The target was a PTS EIIB type-3 domain-containing protein from Bacilli.

Target sequence: MKVLLACGGGMSSSILAENLVAEAKKNGDEDFYMEATGTEAVGLKMQQEDWDALLLAPQVSFRKAHLQKEADAKGIPLIPIEGVLYTPMGIPDLYRLVKESVGK

Starting nanobody, numbered sequentially along the chain: QVQLQESGGGLVQAGGSLRLSCAASGSTFSSLVMGWYRQAPGKEREFVAAITSDGHTKYRDSVKGRFTISRDNAKNTVYLQMNSLKPEDTAVYYCAAAHEDGDDYKIYWGQGTQVTVSS

Folding the sequences together gives this model.
Amino acid sequence: MKVLLACGGGMSSSILAENLVAEAKKNGDEDFYMEATGTEAVGLKMQQEDWDALLLAPQVSFRKAHLQKEADAKGIPLIPIEGVLYTPMGIPDLYRLVKESVGK
Amino acid sequence: QVQLQESGGGLVQAGGSLRLSCAASGSTFSSLVMGWYRQAPGKEREFVAAITSDGHTKYRDSVKGRFTISRDNAKNTVYLQMNSLKPEDTAVYYCAAAHEDGDDYKIYWGQGTQVTVSS
């Protein structure tokens, strides 16, 4: 499973990606891949590679309408992340949400 | 950097109620996600509830409708109101905090308070 995170930058999005990959490994999902990128670069990333889902950081929720169109064009889910899920407290629930959204 | 102190634990009969409190210091409380975890003997620590700085809540399914998390930003305190308690709620309850968009991306923990529910 290959997941792209649209974020506003900062260290927390890189650390979140590492923690979500680690959570996936705990659940036996060894092929889980995640990359964080700025909202401006999502279009290019989507053209260069195939993704299973597009995640949206809460800090850039104002970009949702535009990014939804990009996700729809590729036939993948857009998953807005709630504030609690964007913290270490939310990692297990975020992994479950992502897995359920893609598997459907 | 964030210090947390729980209170309000104790012994209660099944069907009873308890209110846990957690006082936070050492950082700006209004920028923290606050939460509660619990750990029964021989089990891993598990999520119970969380509340964002702007008041959005999330609960473990098994406690929805019985537990209510709330916060008082003026007192730098988070609460867990536990109603309709069951023996399976017996655990050490830990207060937890995380920066919503902070640089350190970690959970700060309290020392825990024992809750025991007798049948």
């Amino acid at each position: 499973m290959k997941v792209l995170l649209a974020c506003g930058g900062g260290m927390s999005s890189s650390i979140l990606a590492e923690n979500l990959v680690a959570e996936a490994k705990k659940n036996g999902d060894e092929d889980f891949y995640m990359e964080a990128t700025g909202t401006e670069a999502v279009g290019l990333k989507m053209q260069q590679e195939d993704w299973d889902a597009l995640l949206l950081a809460p800090q850039v929720s104002f970009r949702k309408a535009h990014l939804q169109k990009e996700a729809d064009a590729k036939g993948i889910p857009l998953i807005p992340i709630e504030g609690v899920l964007y913290t270490p407290m939310g990692i297990p629930d975020l992994y479950r949400l992502v897995k359920e959204s893609v598997g459907k | 950097q964030v210090q947390l102190q729980e209170s309000g634990g104790g012994l209660v009969q099944a069907g009873g109620s308890l209110r846990l409190s957690c006082a936070a210091s050492g950082s700006t409380f209004s920028s923290l996600v606050m939460g509660w975890y619990r750990q029964a003997p021989g089990k891993e620590r598990e999520f119970v509830a969380a509340i964002t700085s702007d008041g959005h809540t999330k609960y473990r399914d098994s406690v929805k409708g019985r537990f209510t998390i709330s916060r008082d930003n003026a007192k730098n305190t988070v609460y867990l109101q536990m109603n309709s308690l069951k023996p399976e709620d017996t655990a050490v309850y830990y207060c937890a905090a995380a920066h919503e968009d902070g640089d350190d991306y970690k959970i700060y923990w309290g020392q825990g308070t024992q809750v025991t529910v007798s049948s």

All structures here were computed, and every outcome was inferred from them rather than measured.

## Variant 1: K58R + K106F

Two binder lysines were replaced, Lys58 in CDR2 and Lys106 in CDR3. Neither had assignable contacts, because the starting nanobody could not be placed reliably on the target. The variant scored below the start, which remained the baseline. Its placement was also uncertain, so no contact explained the decline.

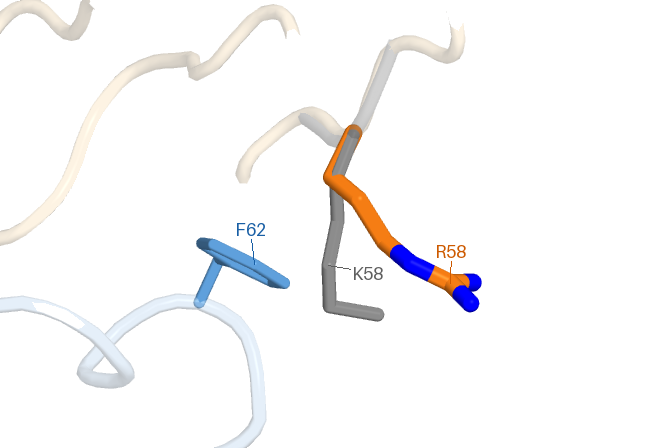
K58R near target Phe62, with the old binder overlaid on the new pose; close-ups show old side chains in gray, new ones in orange and target residues in blue. Here and below, any dashes link polar atoms that lie close in one sampled model; the description keeps to bonds found in a majority of the models.

## Variant 2: G35F + Y105A

This pair added an aromatic ring at Gly35 in CDR1 and removed one at Tyr105 in CDR3, both without known partners. Predicted affinity fell. No dependable binding mode emerged, and the two effects could not be separated.

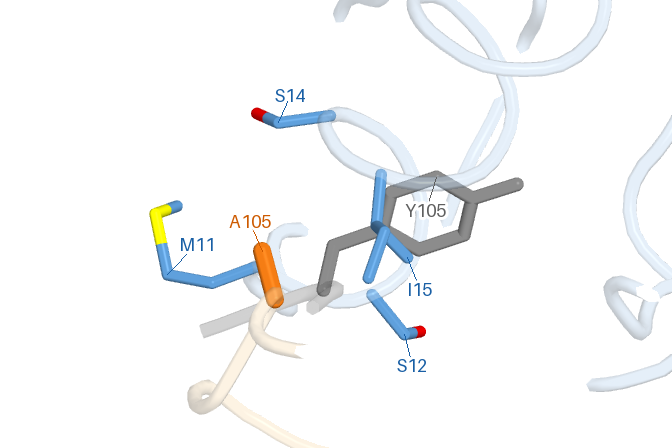
Y105A near target Met11, Ser12, Ser14 and Ile15, with the old binder overlaid on the new pose.

## Variant 3: K106V

Binder Lys106, its contacts still undefined, became a small, branched valine. The predicted effect was negative, and the complex stayed unresolved. Neither variant with a hydrophobic residue here had helped, though only this one isolated the position.

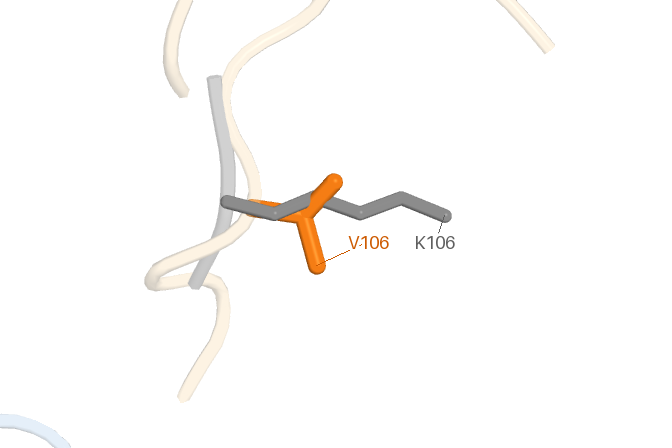
K106V, with the old binder overlaid on the new pose and no target residue close enough to draw.

## Variant 4: V33L + D103E

Val33 in CDR1 and Asp103 in CDR3, neither with established contacts, each grew by one carbon. Predicted binding was weaker than for the start. Without a trustworthy pose, the cause remained open.

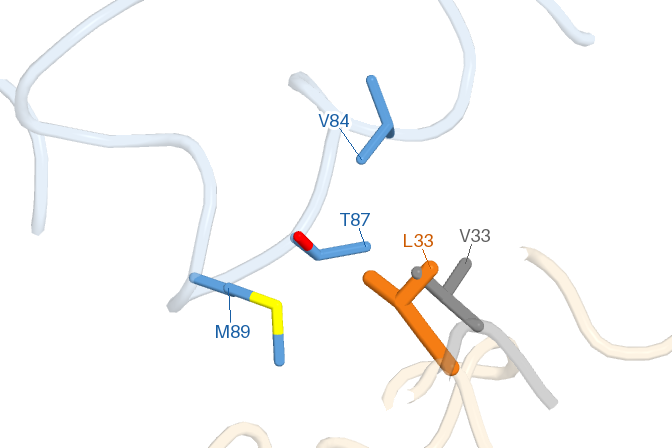
V33L beside target Val84, Thr87 and Met89.

## Variant 5: Y105G

Binder Tyr105, whose partners were unknown, lost its whole side chain. Predicted affinity rose sharply, and this variant became the baseline.

The nanobody now adopted a defined pose, with Gly105 grazing target Ile15, Asn19 and Pro88. Such light contacts suggested an indirect benefit: glycine may have let CDR3 take a shape that larger residues disfavored. Alanine had brought no such gain, but it lacks glycine's backbone freedom and had been paired with G35F.

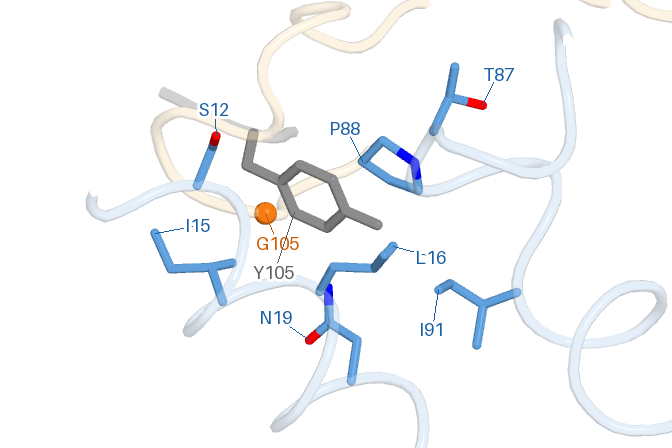
Y105G among target Ile15, Leu16, Asn19 and Pro88.

## Variant 6: A98R

Ala98 in CDR3, which rested against target Pro88, became arginine. The variant scored far below the baseline and lost its defined pose. A long, charged side chain probably could not fit where a methyl group had met the nonpolar proline ring.

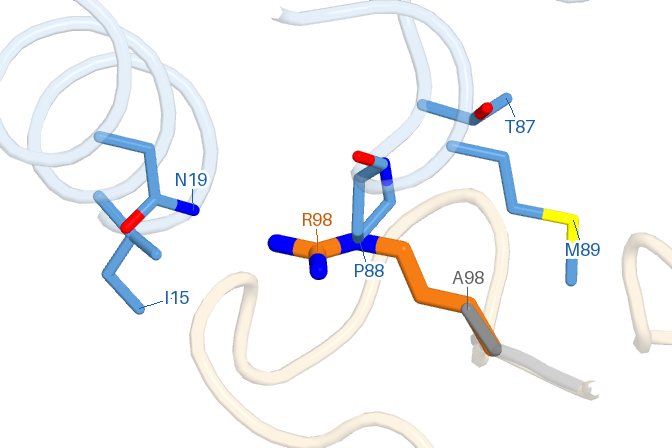
A98R overlaid on the earlier pose, near target Thr87, Pro88 and Met89.

## Variant 7: T57Y + G105Y

Tyrosines replaced Thr57 in CDR2, which brushed target Val84, and binder Gly105, which skimmed target Ile15, Asn19 and Pro88. Predicted binding was weaker, so the baseline stood.

Tyr57 stayed peripheral. The restored Tyr105 lay against target Ile15, Leu16, Asn19, Thr87, Pro88 and Ile91, but binder Lys58 lost its salt bridge to target Asp93. Accommodating the rings may have shifted the binder at a cost that the added contacts did not repay.

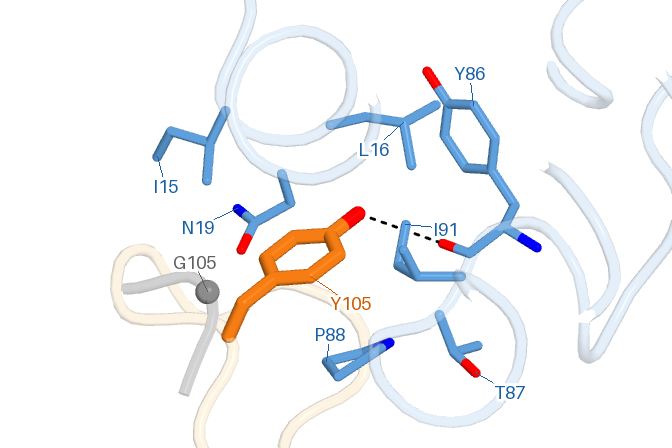
G105Y among target Ile15, Leu16, Asn19, Pro88 and Ile91.

## Variant 8: H56S + G102Y

His56 in CDR2, lying against target Gly83, became serine, while Gly102 in CDR3, just reaching target Ser12 and Ile15, became tyrosine. The predicted effect was positive, and both substitutions joined the baseline.

Ser56 only grazed target Gly83 and Val84. Tyr102 nestled against target Ser12, Ile15, Leu16, Tyr86, Thr87 and Pro88, and hydrogen-bonded to the backbone of Tyr86 and Thr87. A ring covering nonpolar surface while offering a polar group plausibly drove the gain, although H56S was never tested alone.

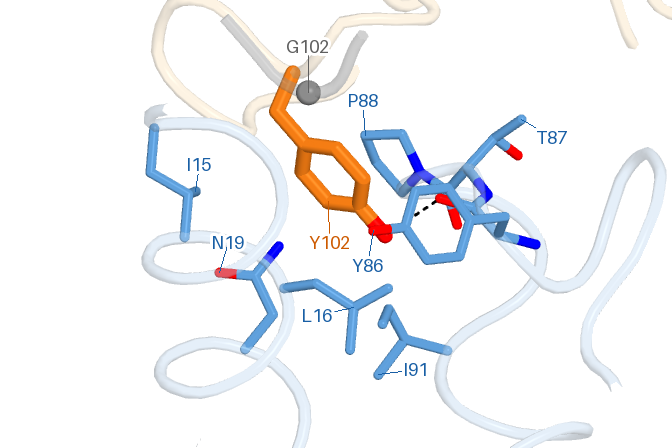
G102Y among target Ile15, Leu16, Tyr86, Thr87 and Pro88.

## Variant 9: V33N + S56R

Binder Val33 had packed against target Thr87 and Met89, and binder Ser56 had lightly met target Gly83 and Val84. With asparagine and arginine in their places, predicted affinity fell steeply. No reliable pose remained. A polar amide may have suited the methionine surface poorly, or arginine may have crowded the CDR2 edge.

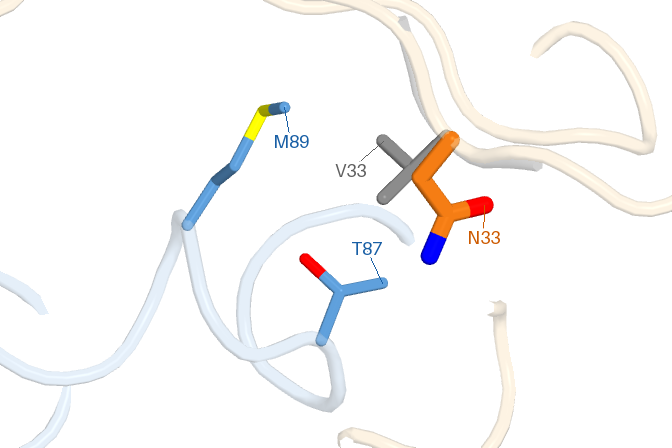
V33N overlaid on the earlier pose, beside target Thr87 and Met89.

## Variant 10: Y102D + G105D

Aspartates replaced binder Tyr102, which spanned the target from Ile15 and Leu16 to Pro88, and binder Gly105 at the rim of that patch. Predicted binding was much weaker, and the nanobody could no longer be placed with confidence. Likely causes were the lost ring and the cost of bringing two negative charges against largely nonpolar surface.

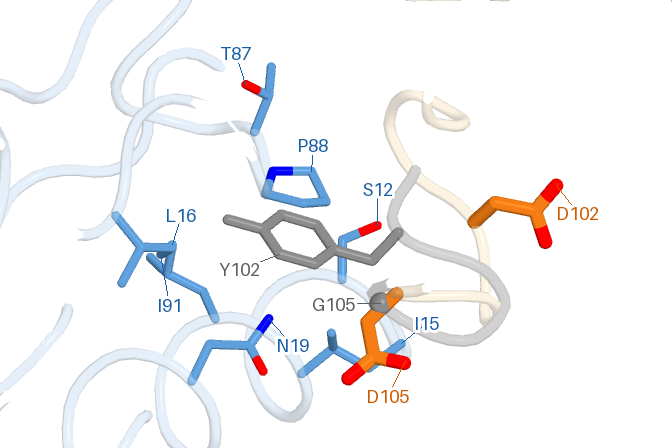
Y102D + G105D near target Ser12, Ile15, Leu16 and Pro88.

## Variant 11: V33L + I107S

Binder Val33, against target Thr87 and Met89, was enlarged, and Ile107 in CDR3, against target Pro88 and Met89, became small and polar. This variant scored far below the baseline, with no settled pose. Serine probably removed useful hydrophobic packing. Leucine may also have fitted badly, since both variants containing it declined, but neither isolated it.

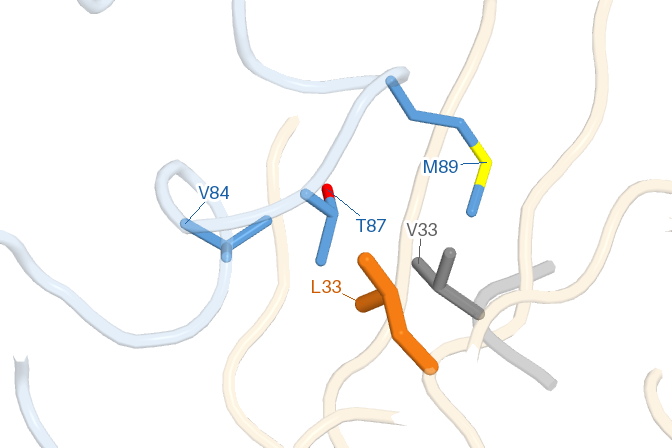
V33L near target Val84, Thr87 and Met89.

## Variant 12: K58N + H99P

Asparagine replaced binder Lys58, which lay along target Val84 and Leu85 and formed a salt bridge with Asp93. Proline replaced His99 in CDR3, which brushed target Pro88. The predicted effect was strongly negative, and the binding mode became uncertain. Asparagine lacked lysine's reach and charge, while proline may have distorted the loop; either could have accounted for the loss.

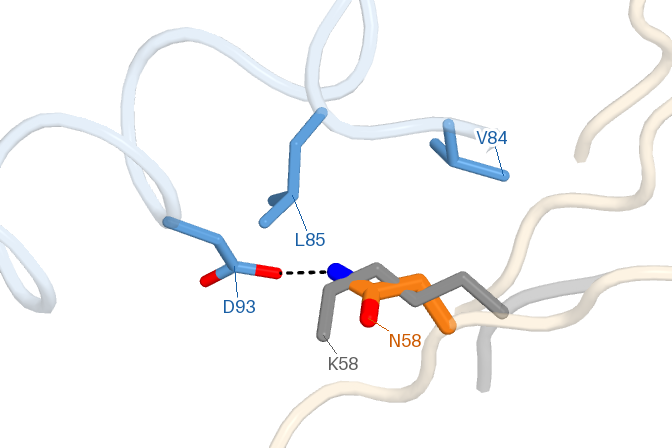
K58N beside target Val84, Leu85 and Asp93.

## Variant 13: D101E

Asp101 in CDR3, in marginal contact with target Ser12, was lengthened to glutamate. Predicted affinity was essentially unchanged, and the baseline kept aspartate. Glu101 made a backbone hydrogen bond to target Ser12, which apparently added little and may not have needed the longer side chain.

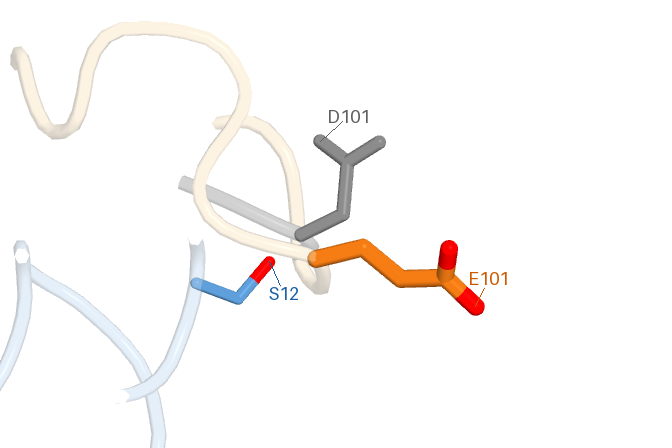
D101E beside target Ser12.

## Variant 14: T57I + Y102W

Binder Thr57, at the edge of target Val84, became isoleucine. Binder Tyr102, which covered the target's Ile15 and Pro88 patch and bonded to its backbone at Tyr86 and Thr87, became tryptophan. The variant scored above the baseline and replaced it.

Trp102 kept tyrosine's packing partners and extended to target Asn19 and Ile91, retaining the hydrogen bond to Tyr86 but not to Thr87. Binder Asp101 also gained a backbone hydrogen bond to target Ser12. Because Ile57 remained peripheral, the broader indole ring was the likelier source of the gain, though the substitutions were not separated.

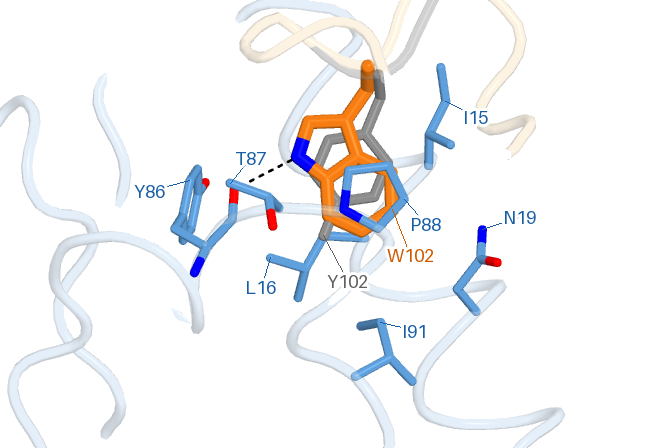
Y102W among target Ile15, Leu16, Asn19, Tyr86 and Ile91.

## Variant 15: A50L + I51N

Two CDR2 neighbors changed: Ala50, which sat against target Val84, and Ile51, which scarcely reached it. Predicted affinity fell markedly. Leu50 contacted both Val84 and Met89 of the target, whereas Asn51 made no lasting contact. The contacts alone did not explain so large a drop. Leucine may have crowded the interface, or losing isoleucine may have loosened the support beneath CDR2.

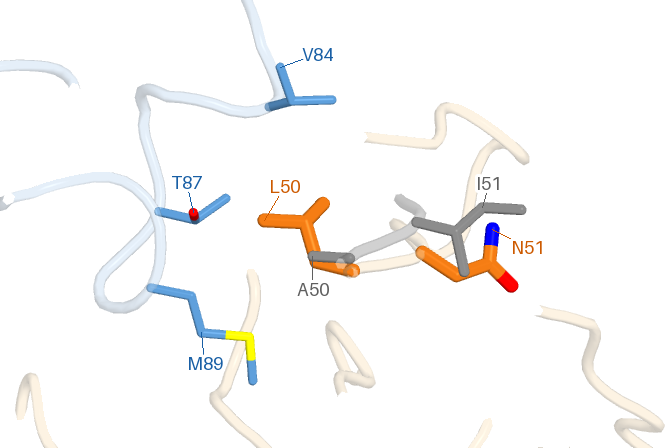
A50L + I51N near target Val84, Thr87 and Met89.

## Variant 16: T52S + I107V

One carbon was trimmed from binder Thr52, against target Gly83 and Val84, and one from binder Ile107, against target Pro88 and Met89. Predicted binding was far weaker.

Ser52 now only skimmed its partners, while Val107 kept both of its own. Target Met89 gained packing from binder Ala98 and a hydrogen bond from binder Tyr37 to its backbone, but binder Asp101 lost its bond to target Ser12. The smaller side chains perhaps let the interface settle into a poorer fit.

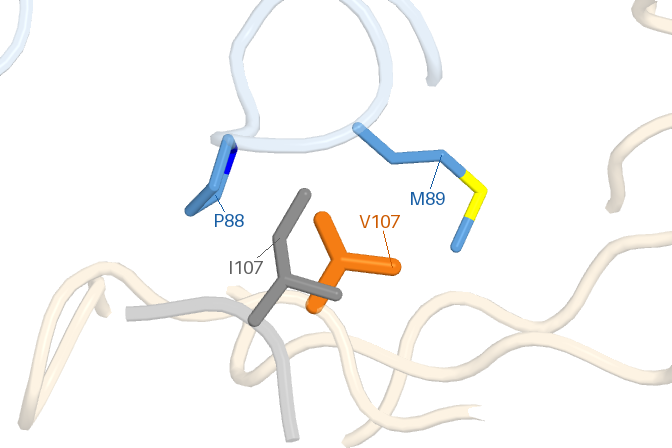
I107V beside target Pro88 and Met89.

## Variant 17: A96M

Ala96, at the base of CDR3 and just within reach of target Met89, became methionine. The predicted effect was large and negative, and no credible pose survived. There was probably too little room for a long side chain, even a hydrophobic one.

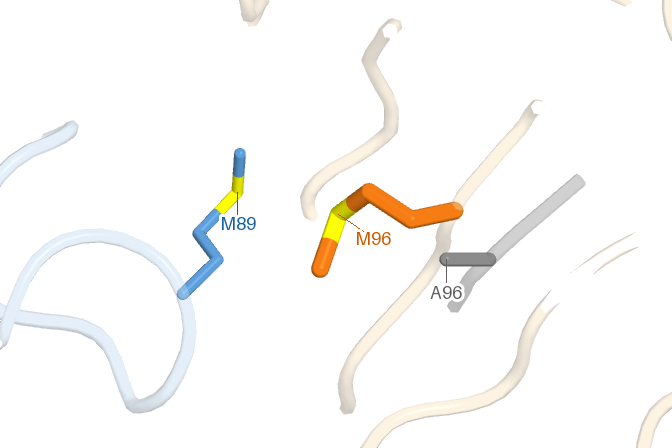
A96M beside target Met89.

## What the predictions favored

Variant 14 was the best overall and scored far above the start, from which it differed by H56S + T57I + G102W + Y105G.

Final sequence: QVQLQESGGGLVQAGGSLRLSCAASGSTFSSLVMGWYRQAPGKEREFVAAITSDGSIKYRDSVKGRFTISRDNAKNTVYLQMNSLKPEDTAVYYCAAAHEDWDDGKIYWGQGTQVTVSS

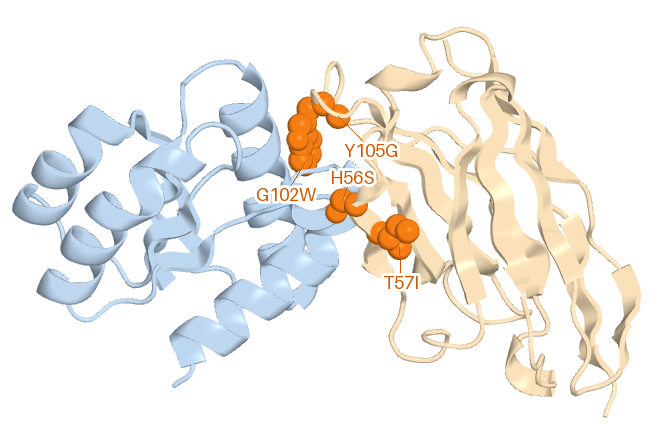
The final complex, with the target in pale blue, the binder in pale orange and side chains that differ from the start as orange spheres.

The predictions favored a large aromatic residue at binder position 102, bridging the target's Ile15, Leu16 and Asn19 helix and its Tyr86 to Ile91 segment while hydrogen-bonding to the backbone. Glycine was preferred nearby at binder position 105.

Around target Val84, Pro88 and Met89, they favored closely fitted, mostly nonpolar packing from binder Val33, Ala50, Thr52, Ala98 and Ile107, supported by framework Tyr37. The long, positive binder Lys58 suited the surface running from target Val84 to Asp93, although the final model showed packing there without the salt bridge.

The clearest thing to avoid was bulk at binder Ala96 or Ala98. Paired substitutions also argued against acidic residues at 102 and 105, polar ones at 33, 51 and 107, enlarging 33 or 50, shortening 52, 58 or 107, and proline at 99. Additional contacts did not by themselves mean stronger predicted binding.